The target is the DUF5055 domain-containing protein from Catenibacterium, possibly a single domain of it.

Target sequence: MEKTNSTTIKFAYEGKNYELGYTREIVGKMVGEGFEIEKAAKNPLDAIYELFINSFEMNHQDTDIDTREKILKNLGNKEHLFAVLVEMFSEPIEFLGEPEKNAIEWTV

Starting nanobody, numbered sequentially along the chain: DVQLVESGGGLVQPGGSLRLSCAASESIAGIILLAWYRQGPGEQRELVAVIYSFGMEYYADSVKGRFTISRDNAKNMVYLLMSNLRPEDTAVYYCNRSRSAPWGQGTQVTVSS

The two are predicted to dock like this:
Amino acid sequence: MEKTNSTTIKFAYEGKNYELGYTREIVGKMVGEGFEIEKAAKNPLDAIYELFINSFEMNHQDTDIDTREKILKNLGNKEHLFAVLVEMFSEPIEFLGEPEKNAIEWTV
Amino acid sequence: DVQLVESGGGLVQPGGSLRLSCAASESIAGIILLAWYRQGPGEQRELVAVIYSFGMEYYADSVKGRFTISRDNAKNMVYLLMSNLRPEDTAVYYCNRSRSAPWGQGTQVTVSS
Repeated sequence: MEKTNSTTIKFAYEGKNYELGYTREIVGKMVGEGFEIEKAAKNPLDAIYELFINSFEMNHQDTDIDTREKILKNLGNKEHLFAVLVEMFSEPIEFLGEPEKNAIEWTV
Repeated sequence: DVQLVESGGGLVQPGGSLRLSCAASESIAGIILLAWYRQGPGEQRELVAVIYSFGMEYYADSVKGRFTISRDNAKNMVYLLMSNLRPEDTAVYYCNRSRSAPWGQGTQVTVSS
């Protein structure tokens, strides 16, 4: 079952409904293919592009690249979009972060 | 998960300043994004400012030039310095790492003449 608590972006475009987001697998593939969020300050337009294009993979794998780019071109407020995309991208990574306060102890 | 506790709110006159604080229960050094949100009376919660781990910041248009977000990784603190406050900045302010993470109690800011 997909995680139901993930932040997503929802909109309608040309009669279709879109729900964009990330899974751990998508983030892992992006990182494995060389995406580095920590370098976004050097090239923020490239970072927005990579984040946005890959956010379709969660629910819209069949949407071709030309359509994804057309939607990106038509979305307003790219600075806000970037903030939300980074928020969404970070959620699967932080799942593997620090344990809750009742952490399981382990030994060798 | 990191617990985040907001403080520093209060009653202030228009044109005044406040600094909000967000204390984290754990290290924030590896957290990619930390943000301030606010919710005014009868309004939806809205994003105010973001500080990224990679040296960028975002500000909503309504607060650009008046608010400054910062982080102190050594103290596990996030701050929001609010200057030239207006009545429309009245809201409960929240610190969080994402909309899907648990929300704290927030801190009330009231700007009243």

However plausible they seem, the structures and binding effects described here were all computed, and none was measured.

The first round made Y58→A in the binder's CDR2, which was predicted to destabilize the complex severely. Y58 had rested against the target's helical residues E79, H80 and A83, and the alanine variant could not be placed reliably. A methyl group probably could not cover the surface that the ring had. The starting design remained the parent.

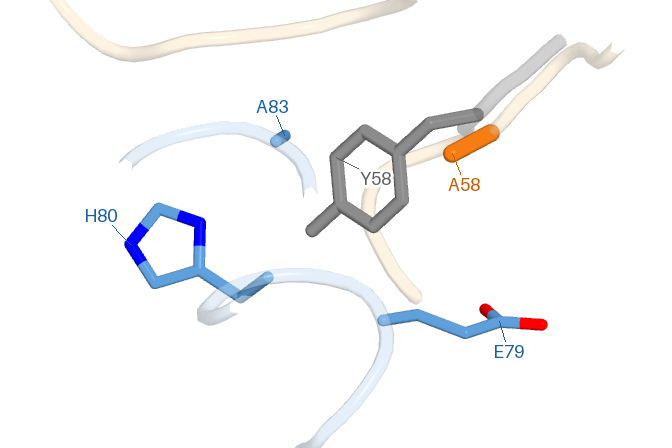
Y58→A beside target E79, H80 and A83, with the old side chain gray, the new one orange and target residues blue. These views use one predicted model apiece and draw its polar contacts as dashes; the text counts only contacts that most of the models share.

Against that parent, V50→L in CDR2 was computed to be strongly negative for binding. The binder's V50 had only grazed target A83, yet leucine left the model without a dependable pose. So light a contact hardly explains the loss, though the longer side chain may have crowded its neighbors.

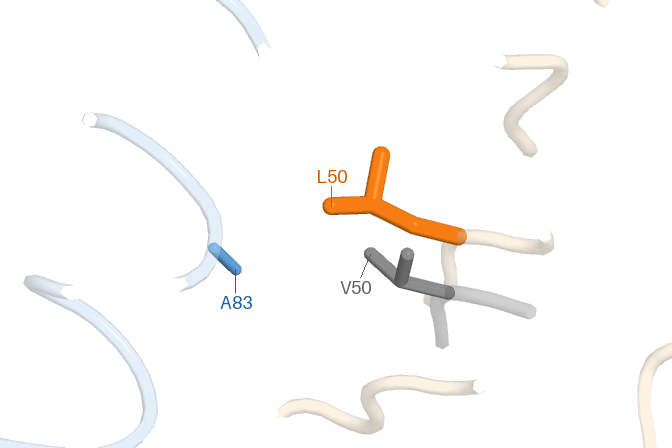
V50→L next to target A83.

With Y52→W, also in CDR2, predicted binding fell sharply. The tyrosine had lain on F82, A83 and V86, a hydrophobic patch on the target helix, and no convincing arrangement emerged with tryptophan. Its fused rings were presumably too bulky for the site.

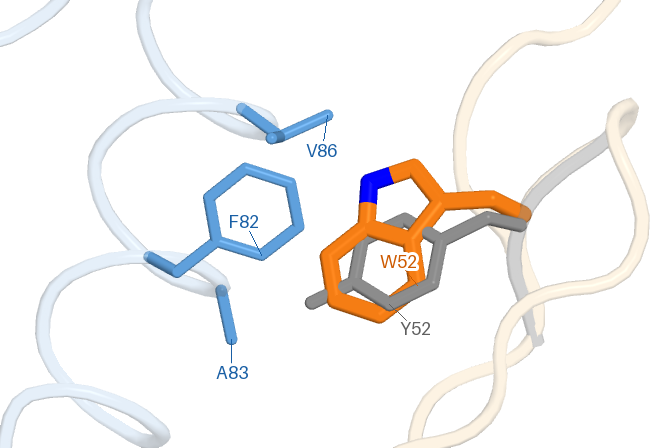
Y52→W laid onto the parent's pose, with target F82, A83 and V86.

For R99→S in CDR3, predicted affinity declined steeply. The arginine had held target E87 through packing, a salt bridge and a backbone hydrogen bond. Serine has neither the reach nor the charge, which may be why the variant's position on the target became uncertain.

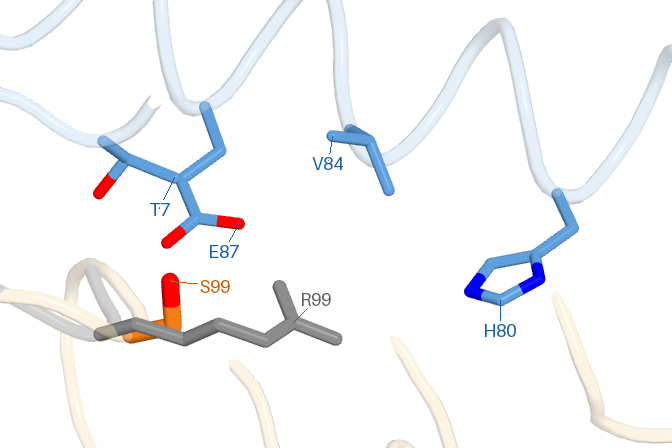
R99→S laid onto the parent's pose, with target T7, H80, V84 and E87.

S27→I in CDR1 left the modelled stability of the complex about unchanged. The serine had merely brushed target E98, and isoleucine found no lasting partner, suggesting that this position lay at the margin of the interface. The mutation was not kept.

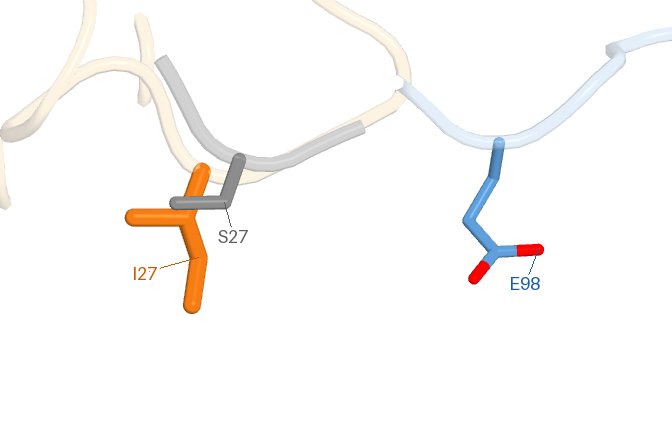
S27→I near target E98.

R99→Y was computed to be far worse for binding than the parent. Where arginine had paired with target E87, tyrosine gave no trustworthy pose. A large neutral residue had now fared like a small one, pointing to a need for arginine's positive charge or flexible reach.

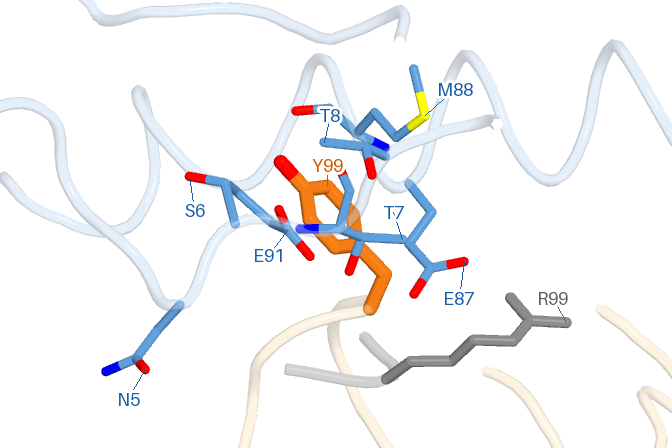
R99→Y laid onto the parent's pose, with target N5, T7, E87, E91 and nearby residues.

Predicted binding went up with A101→L in CDR3. Neither residue touched the target steadily in this comparison, but the rest of the loop changed its contacts. Binder R97 gained a salt bridge to target E98 and binder R99 packed against target T7, while binder S98 came away from target E87. The benefit may have been indirect, with a larger side chain repositioning the loop. This variant became the parent.

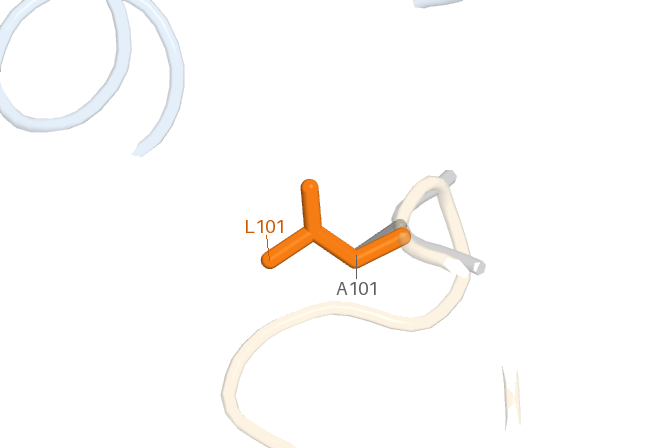
A101→L, with no target residue close enough to be drawn.

Compared with the new parent, Y58→N lowered predicted affinity. Asparagine still packed on target E79 and hydrogen-bonded to its backbone, but gave up H80 and A83. Elsewhere, binder L33 reached target A83, and binder S98 shifted its packing from target E91 to E87, adding a hydrogen bond there. These gains apparently did not repay the loss of the ring.

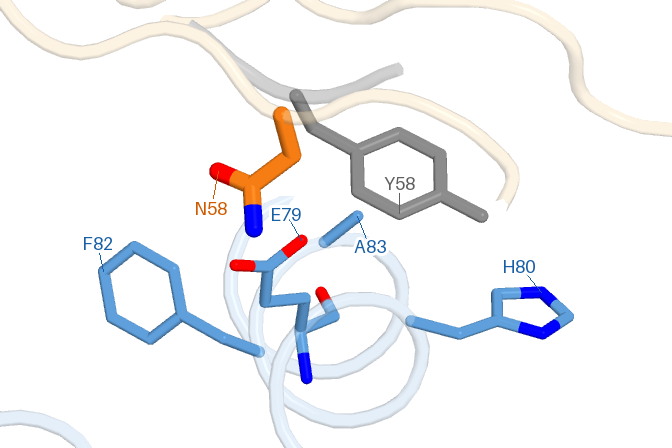
Y58→N with target E79, H80, F82 and A83.

Y52→S was predicted to destabilize the complex greatly. In this parent, Y52 covered target F82, A83 and V86 and hydrogen-bonded to the A83 backbone; with serine, no reliable pose was found. Together with the tryptophan result, this suggested that the patch needed a side chain of about tyrosine's size.

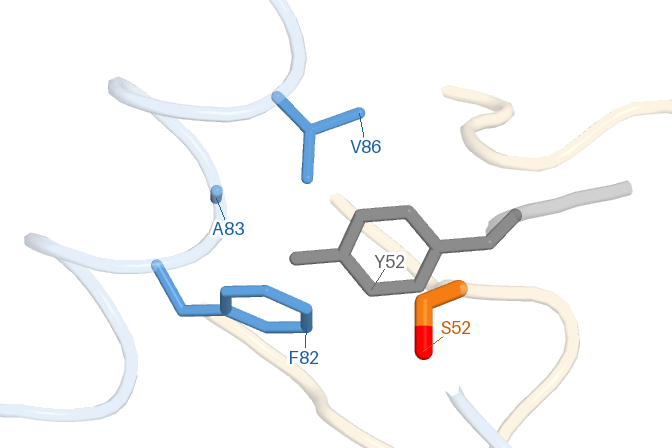
Y52→S with target F82, A83 and V86.

S53→N in CDR2 came out negative for computed binding. Neither side chain made steady contact with the target, but the adjacent binder residue Y52 lost its packing on target A83 and its hydrogen bond to that backbone. Asparagine may have disturbed how the loop presented the ring.

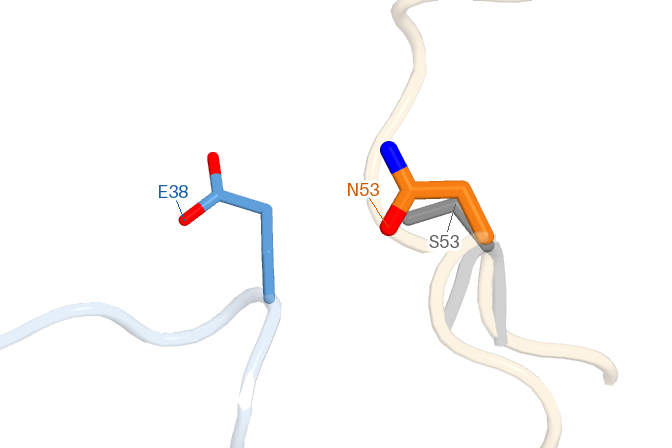
S53→N near target E38.

With F54→D in CDR2, predicted binding dropped heavily. The phenylalanine had sat among target I37, E38, A40, F82 and V86, bridging a loop and the neighboring helices. Aspartate kept no stable contact, and the binder took a different pose. A carboxylate was probably ill suited to a mostly nonpolar site already bordered by a glutamate.

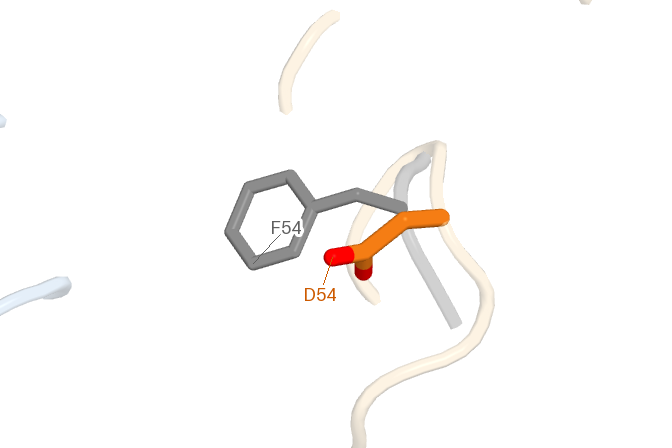
F54→D with the parent laid onto the new pose and no target residue near enough to be drawn.

L33→F in CDR1 brought a large improvement in predicted affinity. Leucine had packed on target V86 and E87, and phenylalanine kept those contacts while extending to A83. The broader ring likely covered the helix face more completely. Binder Y52 lost its hydrogen bond to the target's A83 backbone, so that bond appeared dispensable. The design carrying A101→L + L33→F became the parent.

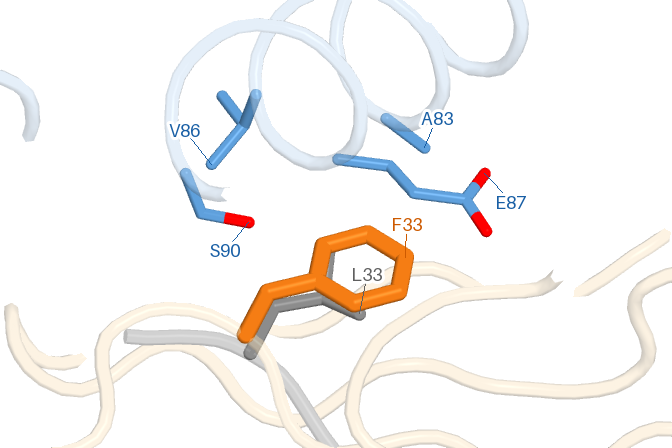
L33→F with target A83, V86, E87 and S90.

I32→R in CDR1 made the modelled complex much less stable. Arginine retained the isoleucine's packing on target I37 and added a salt bridge to E38 and a backbone hydrogen bond to E94. The contacts alone do not explain the decline, although partly burying a charge beside I37 may have cost more than the new bonds returned.

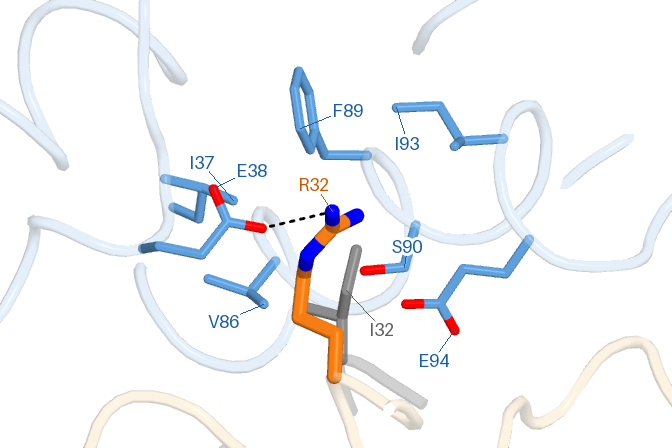
I32→R with target I37, E38, E94 and surrounding residues.

R97→K in CDR3 was computed to be essentially flat for binding. The arginine in this parent formed a salt bridge with target E94, and lysine paired with both E94 and E98. Either positive residue seemed adequate for this acidic stretch, and R97 stayed.

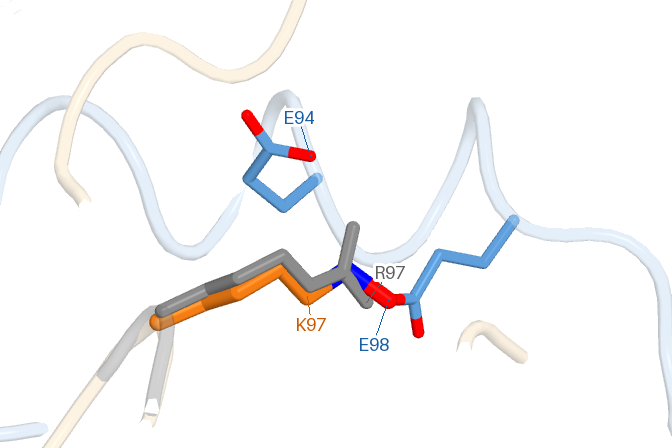
R97→K with target E94 and E98.

Predicted binding held about steady with Y52→F. Phenylalanine packed on target F82, A83 and V86 as tyrosine had, although binder F33 lost touch with A83. In this parent the hydroxyl appeared to add little, leaving the six-membered ring as the likely requirement. Tyrosine was retained.

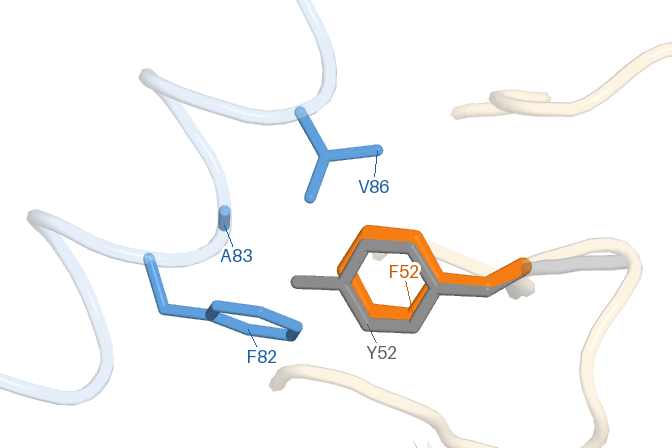
Y52→F with target F82, A83 and V86.

L101→R showed no real departure from the parent in predicted affinity. Leucine, which by now packed on target F95, gave way to an arginine that formed salt bridges with target E94 and E98, while binder I32 gained contact with target I93. The charge pairs may simply have offset the lost hydrophobic contact. Leucine stayed.

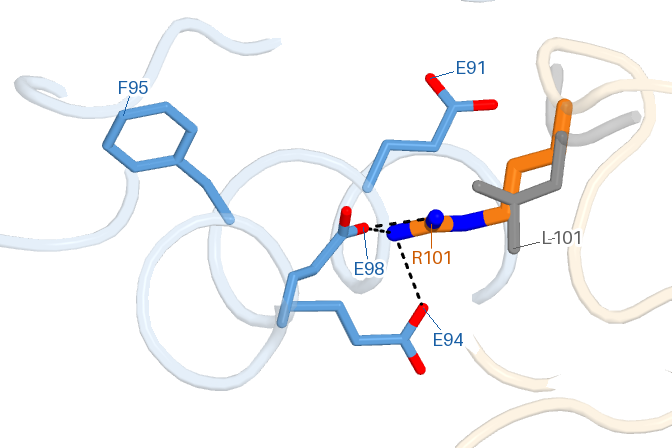
L101→R with target E91, E94, F95 and E98.

Y58→S was predicted to weaken the complex substantially. Serine touched target E79 but no longer reached H80 or A83. New packing between binder L47 and target H80, and a backbone hydrogen bond from binder Y59 to target E79, did not compensate. As with alanine and asparagine, the missing ring was the likely cause.

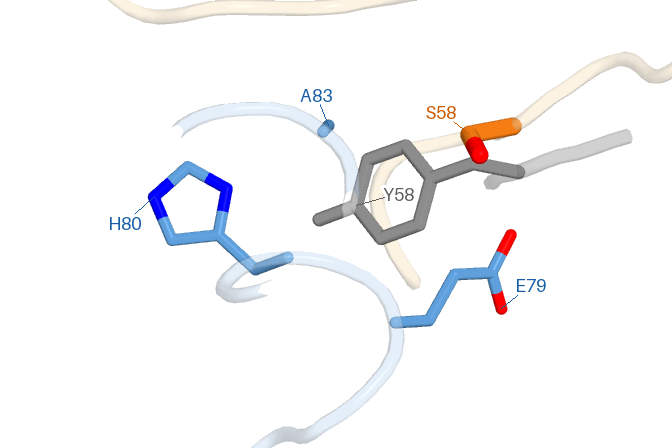
Y58→S with target E79, H80 and A83.

F54→M was computed to be strongly unfavorable for binding. Methionine kept target I37 and E38 but lost A40, F82 and V86, and binder F33 slipped off target A83. Hydrophobicity alone seemed insufficient here, since a flexible chain did not span the site as the flat ring had.

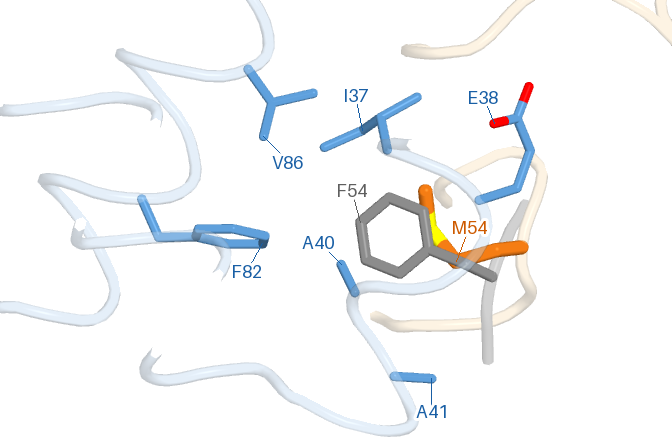
F54→M with target I37, E38, A40, A41, F82 and V86.

The best design overall carried L33→F + A101→L. It was predicted to bind far better than the starting nanobody, and its interface was modelled with confidence.

Final sequence: DVQLVESGGGLVQPGGSLRLSCAASESIAGIIFLAWYRQGPGEQRELVAVIYSFGMEYYADSVKGRFTISRDNAKNMVYLLMSNLRPEDTAVYYCNRSRSLPWGQGTQVTVSS

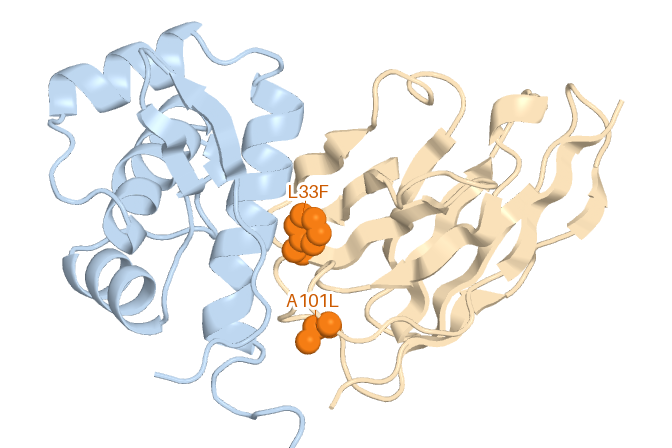
The final complex, with the target pale blue, the binder pale orange and the side chains that differ from the start as orange spheres.

The predictions favor a binder that lays aromatic rings along the target helix from E79 to E87. That means phenylalanine at binder position 33 over target A83, V86 and E87, tyrosine or phenylalanine at 52 over F82, A83 and V86, phenylalanine at 54 between I37 and F82, and tyrosine at 58 against E79, H80 and A83. Binder M56 on target A41 and F82, and binder K64 paired with target E79, also contributed contacts but were never varied.

On the target's acidic side, the models favor arginine at binder position 99 for E87 and accept arginine or lysine at 97 for E94. Binder S98 and S100, both untested, hydrogen-bonded to target E91. At binder position 101, leucine was preferred to alanine, and arginine served about as well.

The predictions argue against shrinking the binder's rings at 52, 54 or 58, using tryptophan at 52, enlarging V50 or S53, replacing R99 with a neutral residue, or putting a charge at 32 or 54. Added salt bridges did not improve predicted binding on their own, and the largest gain came from fitting a ring to the helix face.